The target is an ImmA/IrrE family metallo-endopeptidase from *Corynebacterium*, possibly a single domain of it, and it carries the HELGH motif typical of zinc metallopeptidases. The binder is a 72-residue three-helix miniprotein. All structures and binding outcomes below are calculated; none has been measured.

Target sequence: MTKSLHDLATLHHIHITWHTGGPKGAWLPSTRQISLRADMSDTQTLCTLAHELGHALQRHHACSDGKQERQADKWAANTLITIDEYAQAELLHDGHPGAIADELGVTRHLVEAWQSIYENQLTLRKAA

Starting binder sequence: MNEEEELLKKAKEEVKEVIKKQLKKRSKKGSEQKVYKLYVYDLIDAAKSEEDLDKIFEEVLKEIEEKRKNND

Predicted structure:
């Protein structure tokens, strides 16, 4: 998964660098760079990279607002979590969000973002 | 609206009810398999024949049973 995100960044001419201290990640549009904090777990690094790619591919500003943050989370969630994988993890772990996140190899925050997207889709299908 | 479509529609609702009950028996802490249930309902609704429906039902029951064994 992380390798395929690195390939996607390369395809879009986005350079990945690492830093110590400070925020988990940053999208730097003026230089087309994503900087990732070096002291994170593999899961945190994956989800942070996906989130910053969400900013990059949607051409967000370096200092994003709440809408841009939600859009980046949505992109990361849809990229890292499929409905099939989520449904199987939910069954296995009786809906416990921490255990689902561990099973999927993502953060709990990203699982919650995915759930919010799915609930919106549910509402639209009921209205239809 | 023909009888074959009505029978398939009725069979789909019966399968959904069985699956709902099987998942409810597993939900001991108030947790629900909300997304799994709706995902399975979508597969059921897309079935075009009783043969397709039976295959889906068998696979779903197998998944529920296998997850139960892994939790033991």
């Amino acid at each position: 998964m992380t390798k395929s995100l690195h390939d996607l960044a390369t395809l879009h001419h986005i350079h990945i660098t690492w830093h110590t201290g400070g925020p988990k990640g940053a999208w730097l549009p003026s230089t087309r760079q994503i900087s990732l904090r070096a002291d994170m777990s593999d899961t945190q690094t994956l989800c942070t990279l996906a989130h910053e790619l969400g900013h990059a591919l949607q051409r967000h500003h370096a200092c994003s607002d709440g809408k841009q943050e939600r859009q980046a989370d949505k992109w990361a969630a849809n990229t890292l979590i499929t409905i099939d994988e989520y449904a199987q993890a939910e069954l296995l772990h009786d809906g416990h969000p921490g255990a689902i996140a561990d099973e999927l190899g993502v953060t709990r925050h990203l699982v919650e973002a995915w759930q919010s997207i799915y609930e919106n889709q549910l509402t639209l299908r009921k209205a239809a | 609206m023909n009888e074959e479509e009505e029978l398939l529609k009725k069979a789909k609702e019966e399968v959904k009810e069985v699956i709902k009950k099987q998942l409810k028996k597993r939900s001991k802490k108030g947790s629900e398999q909300k997304v799994y249930k709706l995902y399975v309902y979508d597969l059921i609704d897309a079935a075009k024949s009783e043969e397709d429906l039976d295959k889906i039902f068998e696979e779903v029951l197998k998944e529920i049973e296998e997850k139960r064994k892994n939790n033991d």

The target site consists of two helical stretches, I83 to H93 and W114 to R125, plus the loop residue D94. It mixes greasy side chains (I83, L91, L92, W114, L122) with acids (D84, E90, D94, E119). In the starting model, binder helix 2 supplies most of the contacts: V35 sits among Y86, E90, W114 and Y118, Y36 covers A87 and L91, and Y39 reaches I83, D84 and A87. K34 pairs with E119, and D42 with R125. The loop before helix 2 lies near E90, L91 and D94, while helix 3 adds E63, K67 and N71 around Q88, L91 and L92.

## Design 1: Q33→P

Q33, in the binder loop leading into helix 2, rests against target E90 and L91 and hydrogen-bonds to D94. The mutation puts proline there.

Q33→P is predicted to render the binder more potent at binding the target, and it joins the working design. P33 keeps the contacts with E90 and L91 but gives up the hydrogen bond to D94. Proline's rigidity may steady the loop, which would offset that loss.

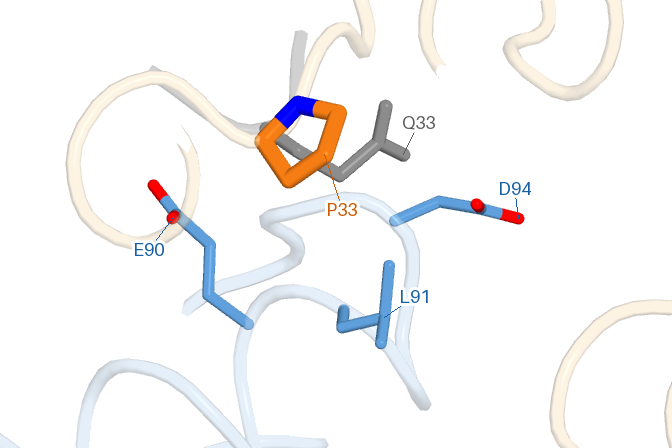
Close-up of Q33→P with target residues E90, L91 and D94; the old side chain is gray, the new one orange and the target blue. Dashes in these pictures mark polar contacts in a single prediction; the text goes by what most predictions agree on, which may be fewer bonds.

## Design 2: V35→Y/L38→V/D42→W

All three positions lie on binder helix 2. V35 nestles among Y86, E90, W114 and Y118, and its backbone hydrogen-bonds to E90. L38 covers L122, and D42 forms a salt bridge with R125.

Benchmarked against the working design, the V35→Y/L38→V/D42→W variant is predicted to rank far lower for binding, and it is dropped. The model no longer places the binder reliably, so no new contacts can be read. Tryptophan cannot replace the charge that D42 offers R125, which may contribute, but the three mutations are not separated.

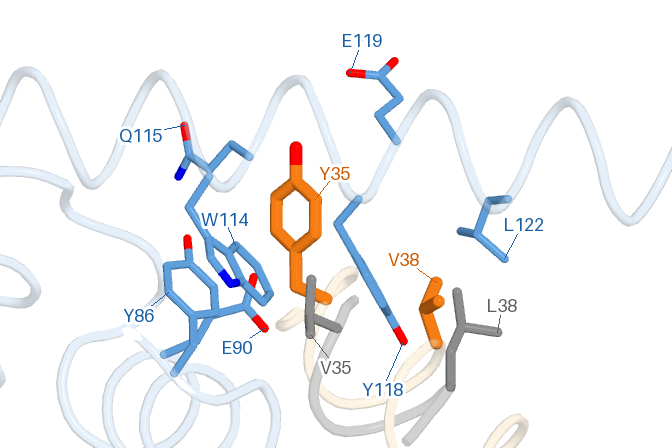
Close-up of V35→Y and L38→V with target residues Y86, E90, W114, Q115, Y118, E119 and L122.

## Design 3: S31→H/N70→H

S31, in the binder loop, only grazes D94. N70, near the end of helix 3, has no lasting contact with the target. Both become histidine.

Flag on S31→H/N70→H: possible affinity gain, by prediction. Both mutations are carried forward. H31 now sits firmly against D94 and H70 against L92. K34 forms its salt bridge with E119 but loses its backbone hydrogen bond to E90, and K67 leaves L92. The larger histidine side chains probably reach target surface that serine and asparagine miss, though their shares cannot be divided.

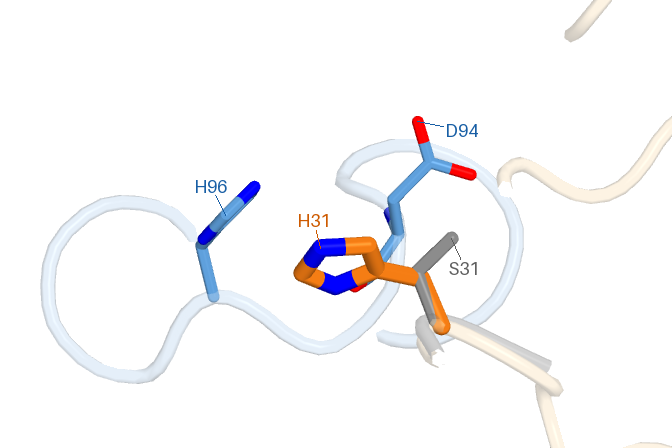
Close-up of S31→H with target residues D94 and H96.

## Design 4: Y39→R/K67→L

Y39, on helix 2, lies against I83, D84 and A87. K67, on helix 3, contacts L91, hydrogen-bonds to its backbone and forms a salt bridge with D94.

Y39→R/K67→L is predicted to render the binder less potent at binding the target, so the working design stands. R39 gains a salt bridge with D84 but keeps only I83 of its packing partners. L67 covers L91 and L92. Leucine has no charge to offer D94, a plausible cost, although either mutation could be responsible.

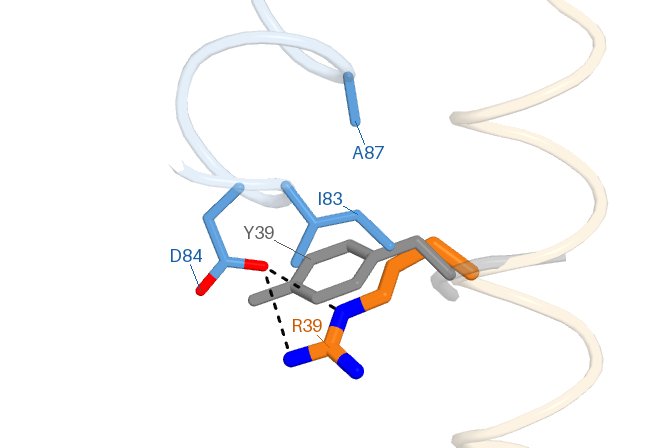
Close-up of Y39→R with target residues I83, D84 and A87.

## Design 5: H31→N/P33→M

Both mutations fall in the binder loop, where H31 rests on D94 and P33 on E90 and L91.

Benchmarked against the working design, the H31→N/P33→M variant is predicted to rank far lower for binding. Neither mutation is kept. Yet the modelled contacts look richer: N31 hydrogen-bonds to the backbone of D94, M33 touches D94 as well as E90 and L91, and binder R26 pairs with D94. E63 does lose its packing against Q88, but the contacts do not account for so large a drop.

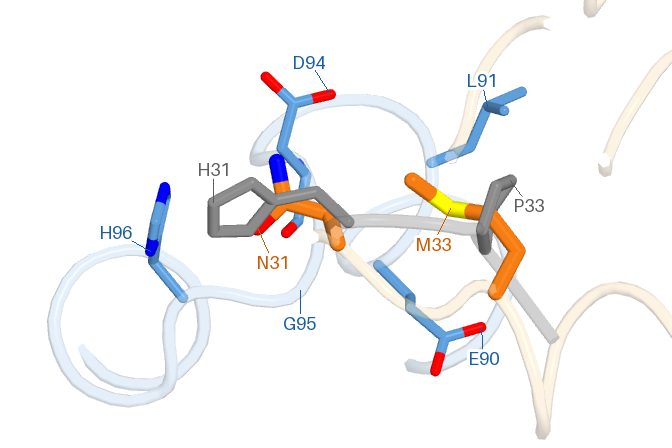
Close-up of P33→M and H31→N with target residues E90, L91, D94, G95 and H96.

## Design 6: H31→G/P33→N/V60→I

The same two loop residues change again, H31 beside D94 and P33 over E90 and L91. V60, on helix 3, has no steady contact with the target.

Flag on H31→G/P33→N/V60→I: possible affinity loss, predicted to be large. The working design is unchanged. G31 merely brushes D94 and H96, N33 keeps L91 but not E90, and I60 still contacts nothing. Glycine has no side chain to lay against D94, which may be part of the cause, but the mutations arrive together.

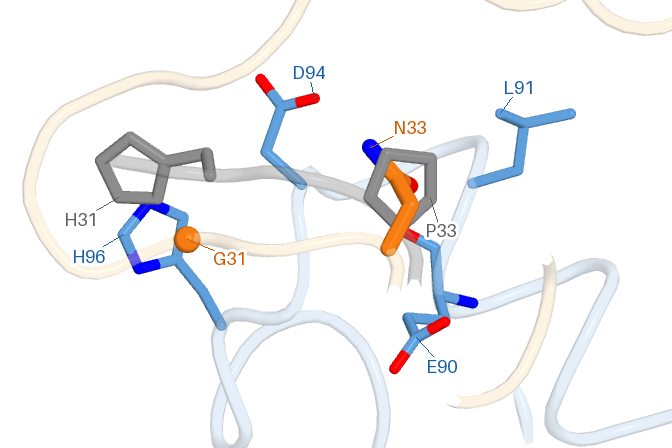
Close-up of P33→N and H31→G with target residues E90, L91, D94 and H96.

## Design 7: Y36→F/E59→F/E63→A

Y36, on helix 2, covers A87 and L91 while its backbone hydrogen-bonds to E90. On helix 3, E59 has no steady contact, and E63 both packs against Q88 and hydrogen-bonds to it.

Y36→F/E59→F/E63→A is predicted to render the binder more potent at binding the target, and all three mutations enter the working design. F36 keeps its earlier contacts and adds Q88, which F59 also covers. A63 only skims L91, and P33 loses E90. Added aromatic packing may outweigh the lost E63 hydrogen bond, though no single mutation can be credited.

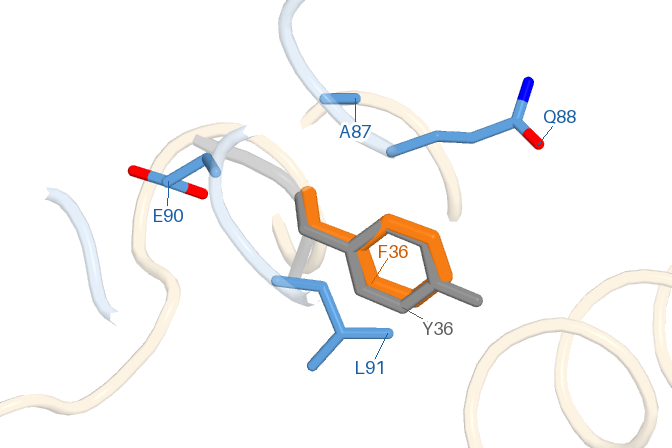
Close-up of Y36→F with target residues A87, Q88, E90 and L91.

## Design 8: K34→L/F36→G

K34, at the start of helix 2, forms a salt bridge with E119. F36 covers A87, Q88 and L91, with its backbone bonded to E90.

Benchmarked against the working design, the K34→L/F36→G variant is predicted to rank far lower for binding, and it is set aside. The model finds no dependable placement for the binder. Leucine cannot pair with E119 and glycine cannot fill the space of a phenyl ring; either loss could matter.

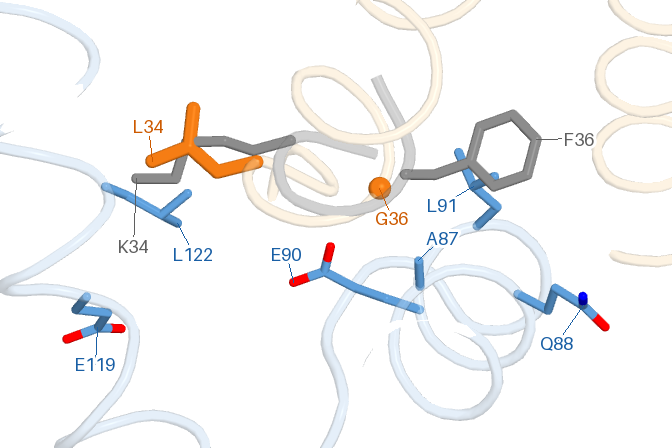
Close-up of F36→G and K34→L with target residues A87, Q88, E90, L91, E119 and L122.

## Design 9: L23→F/A63→L

L23, on helix 1, and A63, on helix 3, each make only marginal contact with L91. Both receive larger hydrophobic side chains.

Flag on L23→F/A63→L: possible affinity loss, by prediction. Neither is carried forward. F23 is still marginal, while L63 now covers Q88 and L91, and F36 gives up Q88. The bulkier residue at 63 may simply displace F36 from Q88.

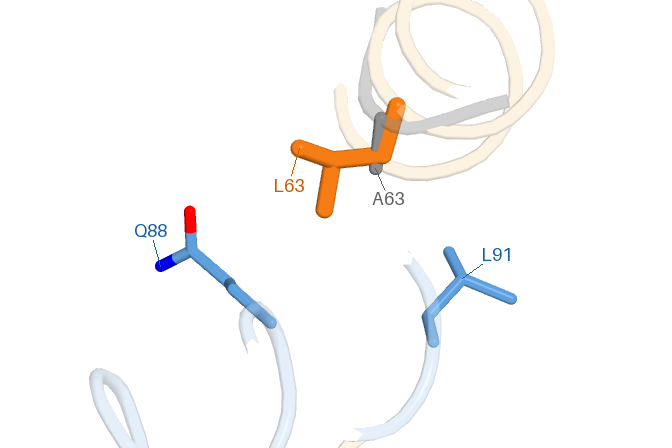
Close-up of A63→L with target residues Q88 and L91.

## Design 10: F36→H

This mutation stands alone. F36 lies over A87, Q88 and L91, and its backbone hydrogen-bonds to E90.

F36→H is predicted to render the binder far less potent at binding the target, and F36 stays. The binder loses its reliable placement. Histidine is aromatic but smaller and more polar than phenylalanine, so it probably suits this greasy contact poorly.

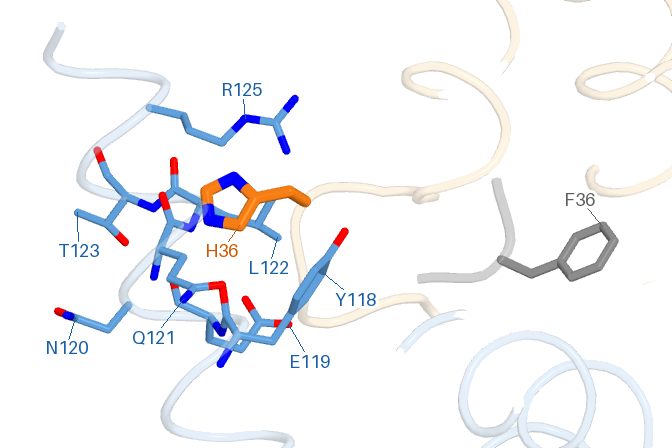
Close-up of F36→H, laid onto the earlier design's pose, with target residues Y118, E119, N120, Q121, L122, T123 and R125.

## Design 11: F36→Y/A63→L

F36, in the same contact with A87, Q88 and L91, becomes tyrosine, while A63, at the edge of L91, becomes leucine.

Benchmarked against the working design, the F36→Y/A63→L variant is predicted to rank far lower for binding, and it is not kept. Again no trustworthy arrangement emerges. Tyrosine held position 36 in earlier working designs with E59 and E63 nearby, so it is not excluded in every setting. The pairing leaves the cause open.

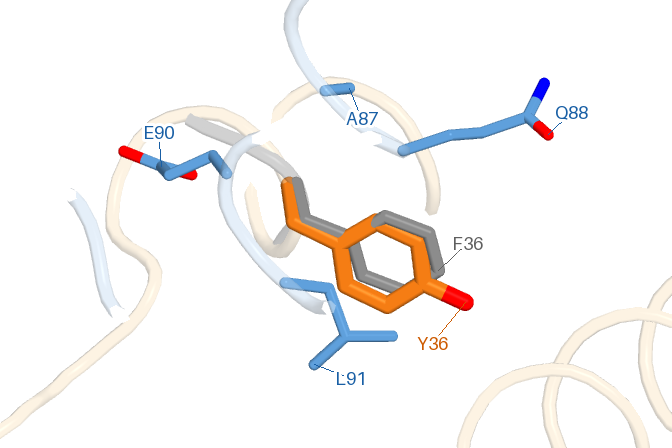
Close-up of F36→Y with target residues A87, Q88, E90 and L91.

## Design 12: Y39→R/A63→I

Y39 rests on I83, D84 and A87; A63 barely meets L91. Arginine and isoleucine replace them.

Flag on Y39→R/A63→I: possible affinity loss, by prediction. The working design remains. R39 forms a salt bridge with D84 but loses A87, while I63 covers Q88 and L91 and L23 settles on L91. The new charge pair may not repay the lost aromatic packing, though I63 could also contribute.

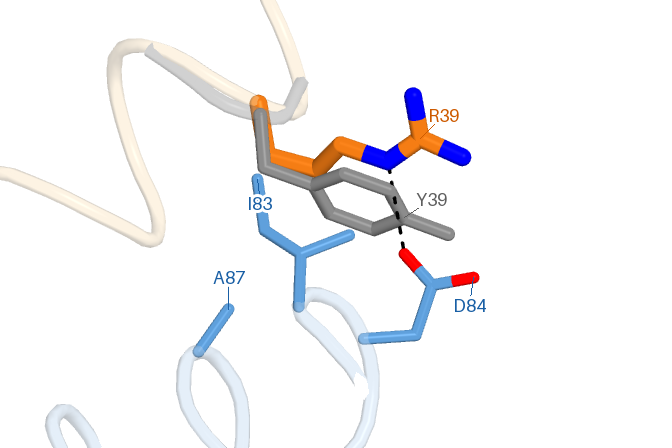
Close-up of Y39→R with target residues I83, D84 and A87.

## Design 13: F36→R

Another lone mutation replaces F36, with its contacts to A87, Q88 and L91, by arginine.

F36→R is predicted to render the binder far less potent at binding the target and is discarded. No reliable placement survives. A charged side chain is probably costly to bury against A87 and L91.

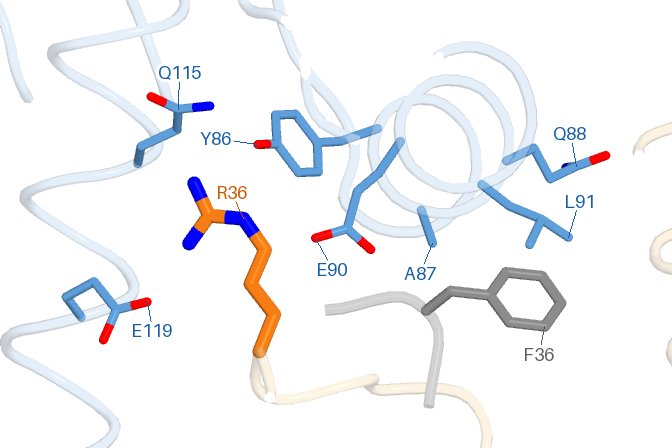
Close-up of F36→R, laid onto the earlier design's pose, with target residues Y86, A87, Q88, E90, L91, Q115 and E119.

## Design 14: F36→A

Alanine now replaces F36 by itself, removing the ring but keeping a small nonpolar side chain.

Benchmarked against the working design, the F36→A variant is predicted to rank far lower for binding, so phenylalanine remains. Here the binder does keep a defined pose. A36 holds A87, L91 and the backbone hydrogen bond to E90 but loses Q88. Elsewhere, H31 leaves D94 and K34 loses its salt bridge with E119. Alanine is probably too small to fill the space.

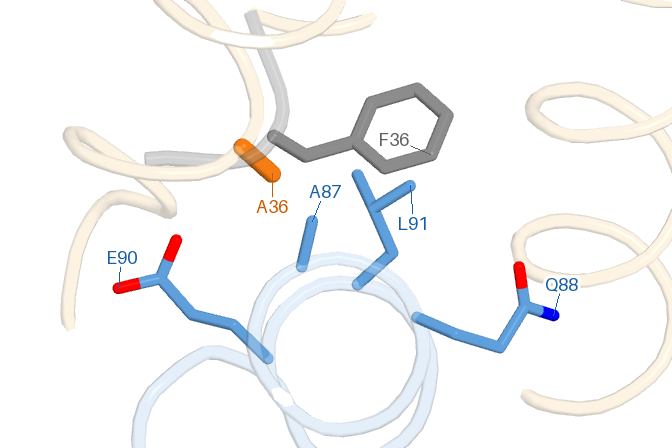
Close-up of F36→A with target residues A87, Q88, E90 and L91.

## Design 15: H31→N/Y39→L

H31 sits against D94 in the loop, and Y39 against I83, D84 and A87 on helix 2.

Flag on H31→N/Y39→L: possible affinity loss, by prediction. Neither is adopted. N31 still rests on D94, but L39 only skims its three former partners. Leucine lacks tyrosine's broad aromatic ring, a likely factor, though H31→N is not tested separately.

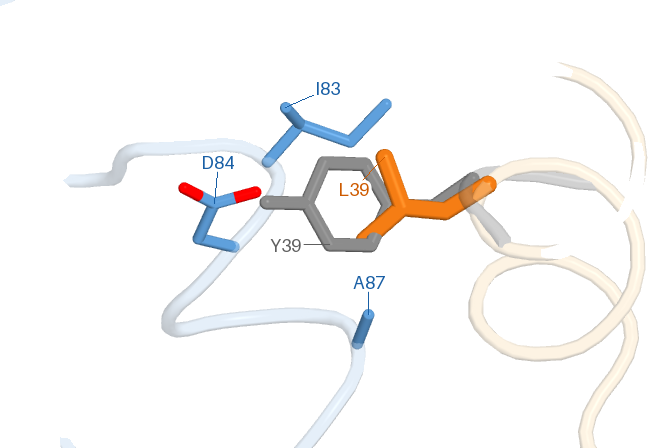
Close-up of Y39→L with target residues I83, D84 and A87.

## Design 16: L23→V/K28→Q/P33→K

L23 is marginal to L91, K28 in the loop has no steady contact, and P33 covers L91.

L23→V/K28→Q/P33→K is predicted to render the binder far less potent at binding the target, and the working design is retained. None of the three new residues holds a steady contact, and F36 loses Q88. Replacing nonpolar proline with charged lysine probably forfeits the cover over L91, but the blame cannot be assigned.

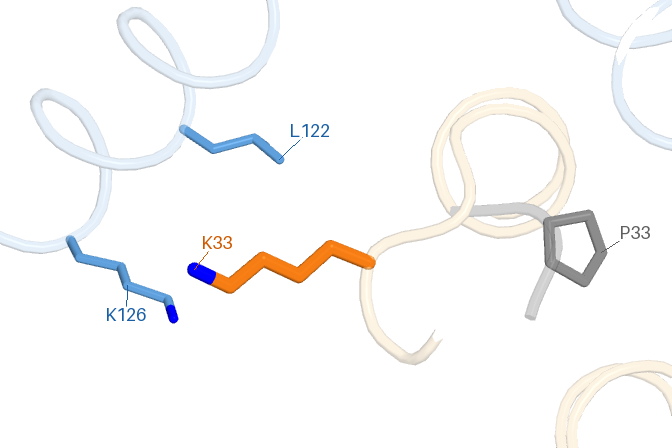
Close-up of P33→K, with the old binder laid onto the new pose, and target residues L122 and K126.

## Design 17: E17→K/Y39→H

E17, on helix 1, does not contact the target. Y39 lies against I83, D84 and A87.

Benchmarked against the working design, the E17→K/Y39→H variant is predicted to rank higher for binding, and both mutations are carried forward. K17 still touches nothing. H39 keeps I83 and hydrogen-bonds to D84, while V35 loses A87 and F36 loses Q88. Histidine may suit this spot by combining a ring with polarity beside an acid, but E17→K could share the credit.

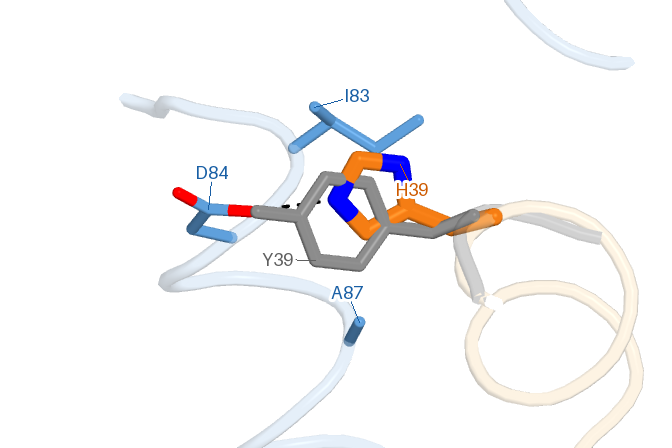
Close-up of Y39→H with target residues I83, D84 and A87.

## Design 18: K34→R/V35→M

K34 forms a salt bridge with E119 and a backbone hydrogen bond to E90. V35 sits among I83, Y86, E90, W114 and Y118, and its backbone also bonds to E90.

Flag on K34→R/V35→M: possible affinity loss, predicted to be large. Both are rejected. M35 reproduces all of valine's listed contacts, and R34 keeps the backbone bond but not the salt bridge. Losing that charge pair may hurt, although arginine carries the same charge and methionine's bulk is not ruled out.

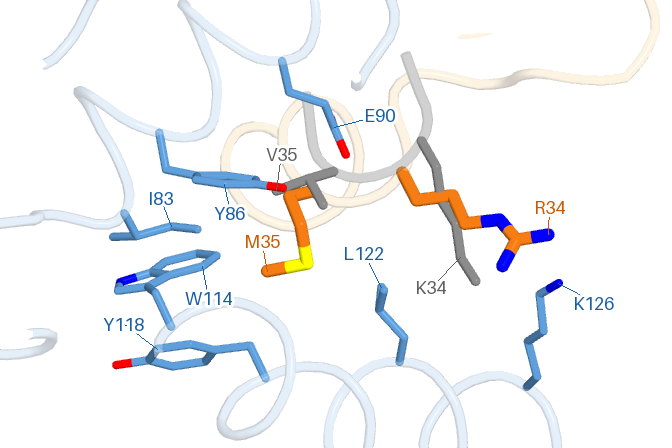
Close-up of V35→M and K34→R with target residues I83, Y86, E90, W114, Y118, L122 and K126.

## Design 19: H70→E

H70, on helix 3, rests on L92. Glutamate replaces it as a single mutation.

H70→E is predicted to render the binder less potent at binding the target, so H70 stays. E70 still lies against L92, so the contacts do not explain the result. A negative charge may be unwelcome at a site rich in acids.

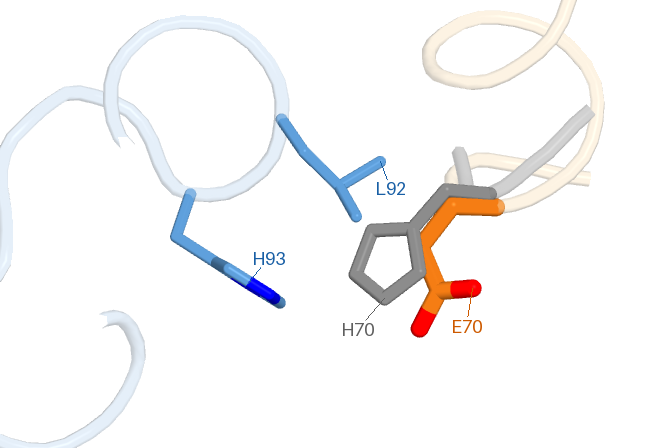
Close-up of H70→E with target residues L92 and H93.

## Final design and what the target favors

The best design overall is the one reached with E17→K/Y39→H. It is predicted to bind far better than the starting binder, from which it differs by E17→K, S31→H, Q33→P, Y36→F, Y39→H, E59→F, E63→A and N70→H.

Final binder sequence: MNEEEELLKKAKEEVKKVIKKQLKKRSKKGHEPKVFKLHVYDLIDAAKSEEDLDKIFEFVLKAIEEKRKHND

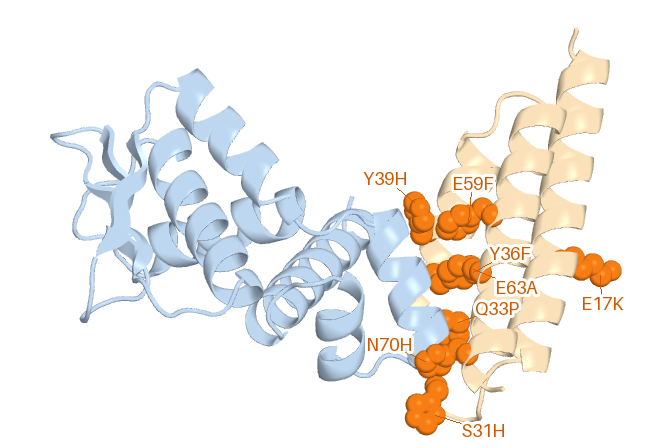
The whole final complex, target pale blue and binder pale orange, with side chains that differ from the start shown as orange spheres.

The predictions favor a helix 2 that carries the interface. Position 36 gives the clearest lesson: it wants a large, nonpolar aromatic side chain over A87 and L91, since histidine, arginine and alanine each fail badly alone. Tyrosine served in an earlier setting but failed alongside A63→L. Valine at 35 and lysine at 34, facing E119, are best left alone, though their replacements were only tried in company. Position 39 favors a ring near I83 and D84; histidine is in the best design, while arginine and leucine appear only in weaker combinations.

In the loop, proline at 33 beats glutamine by itself, and methionine, asparagine and lysine all sit in much weaker combinations. Histidine at 31 looks suitable beside D94, with less certainty. On helix 3, histidine at 70 is favored over glutamate, and lysine at 67 can serve both L91 and D94. Alanine at 63 seems safer than leucine or isoleucine, whose extra contacts never came with a gain. Above all, the predictions advise against polar, charged or undersized residues at 36, and against counting contacts as proof of better binding.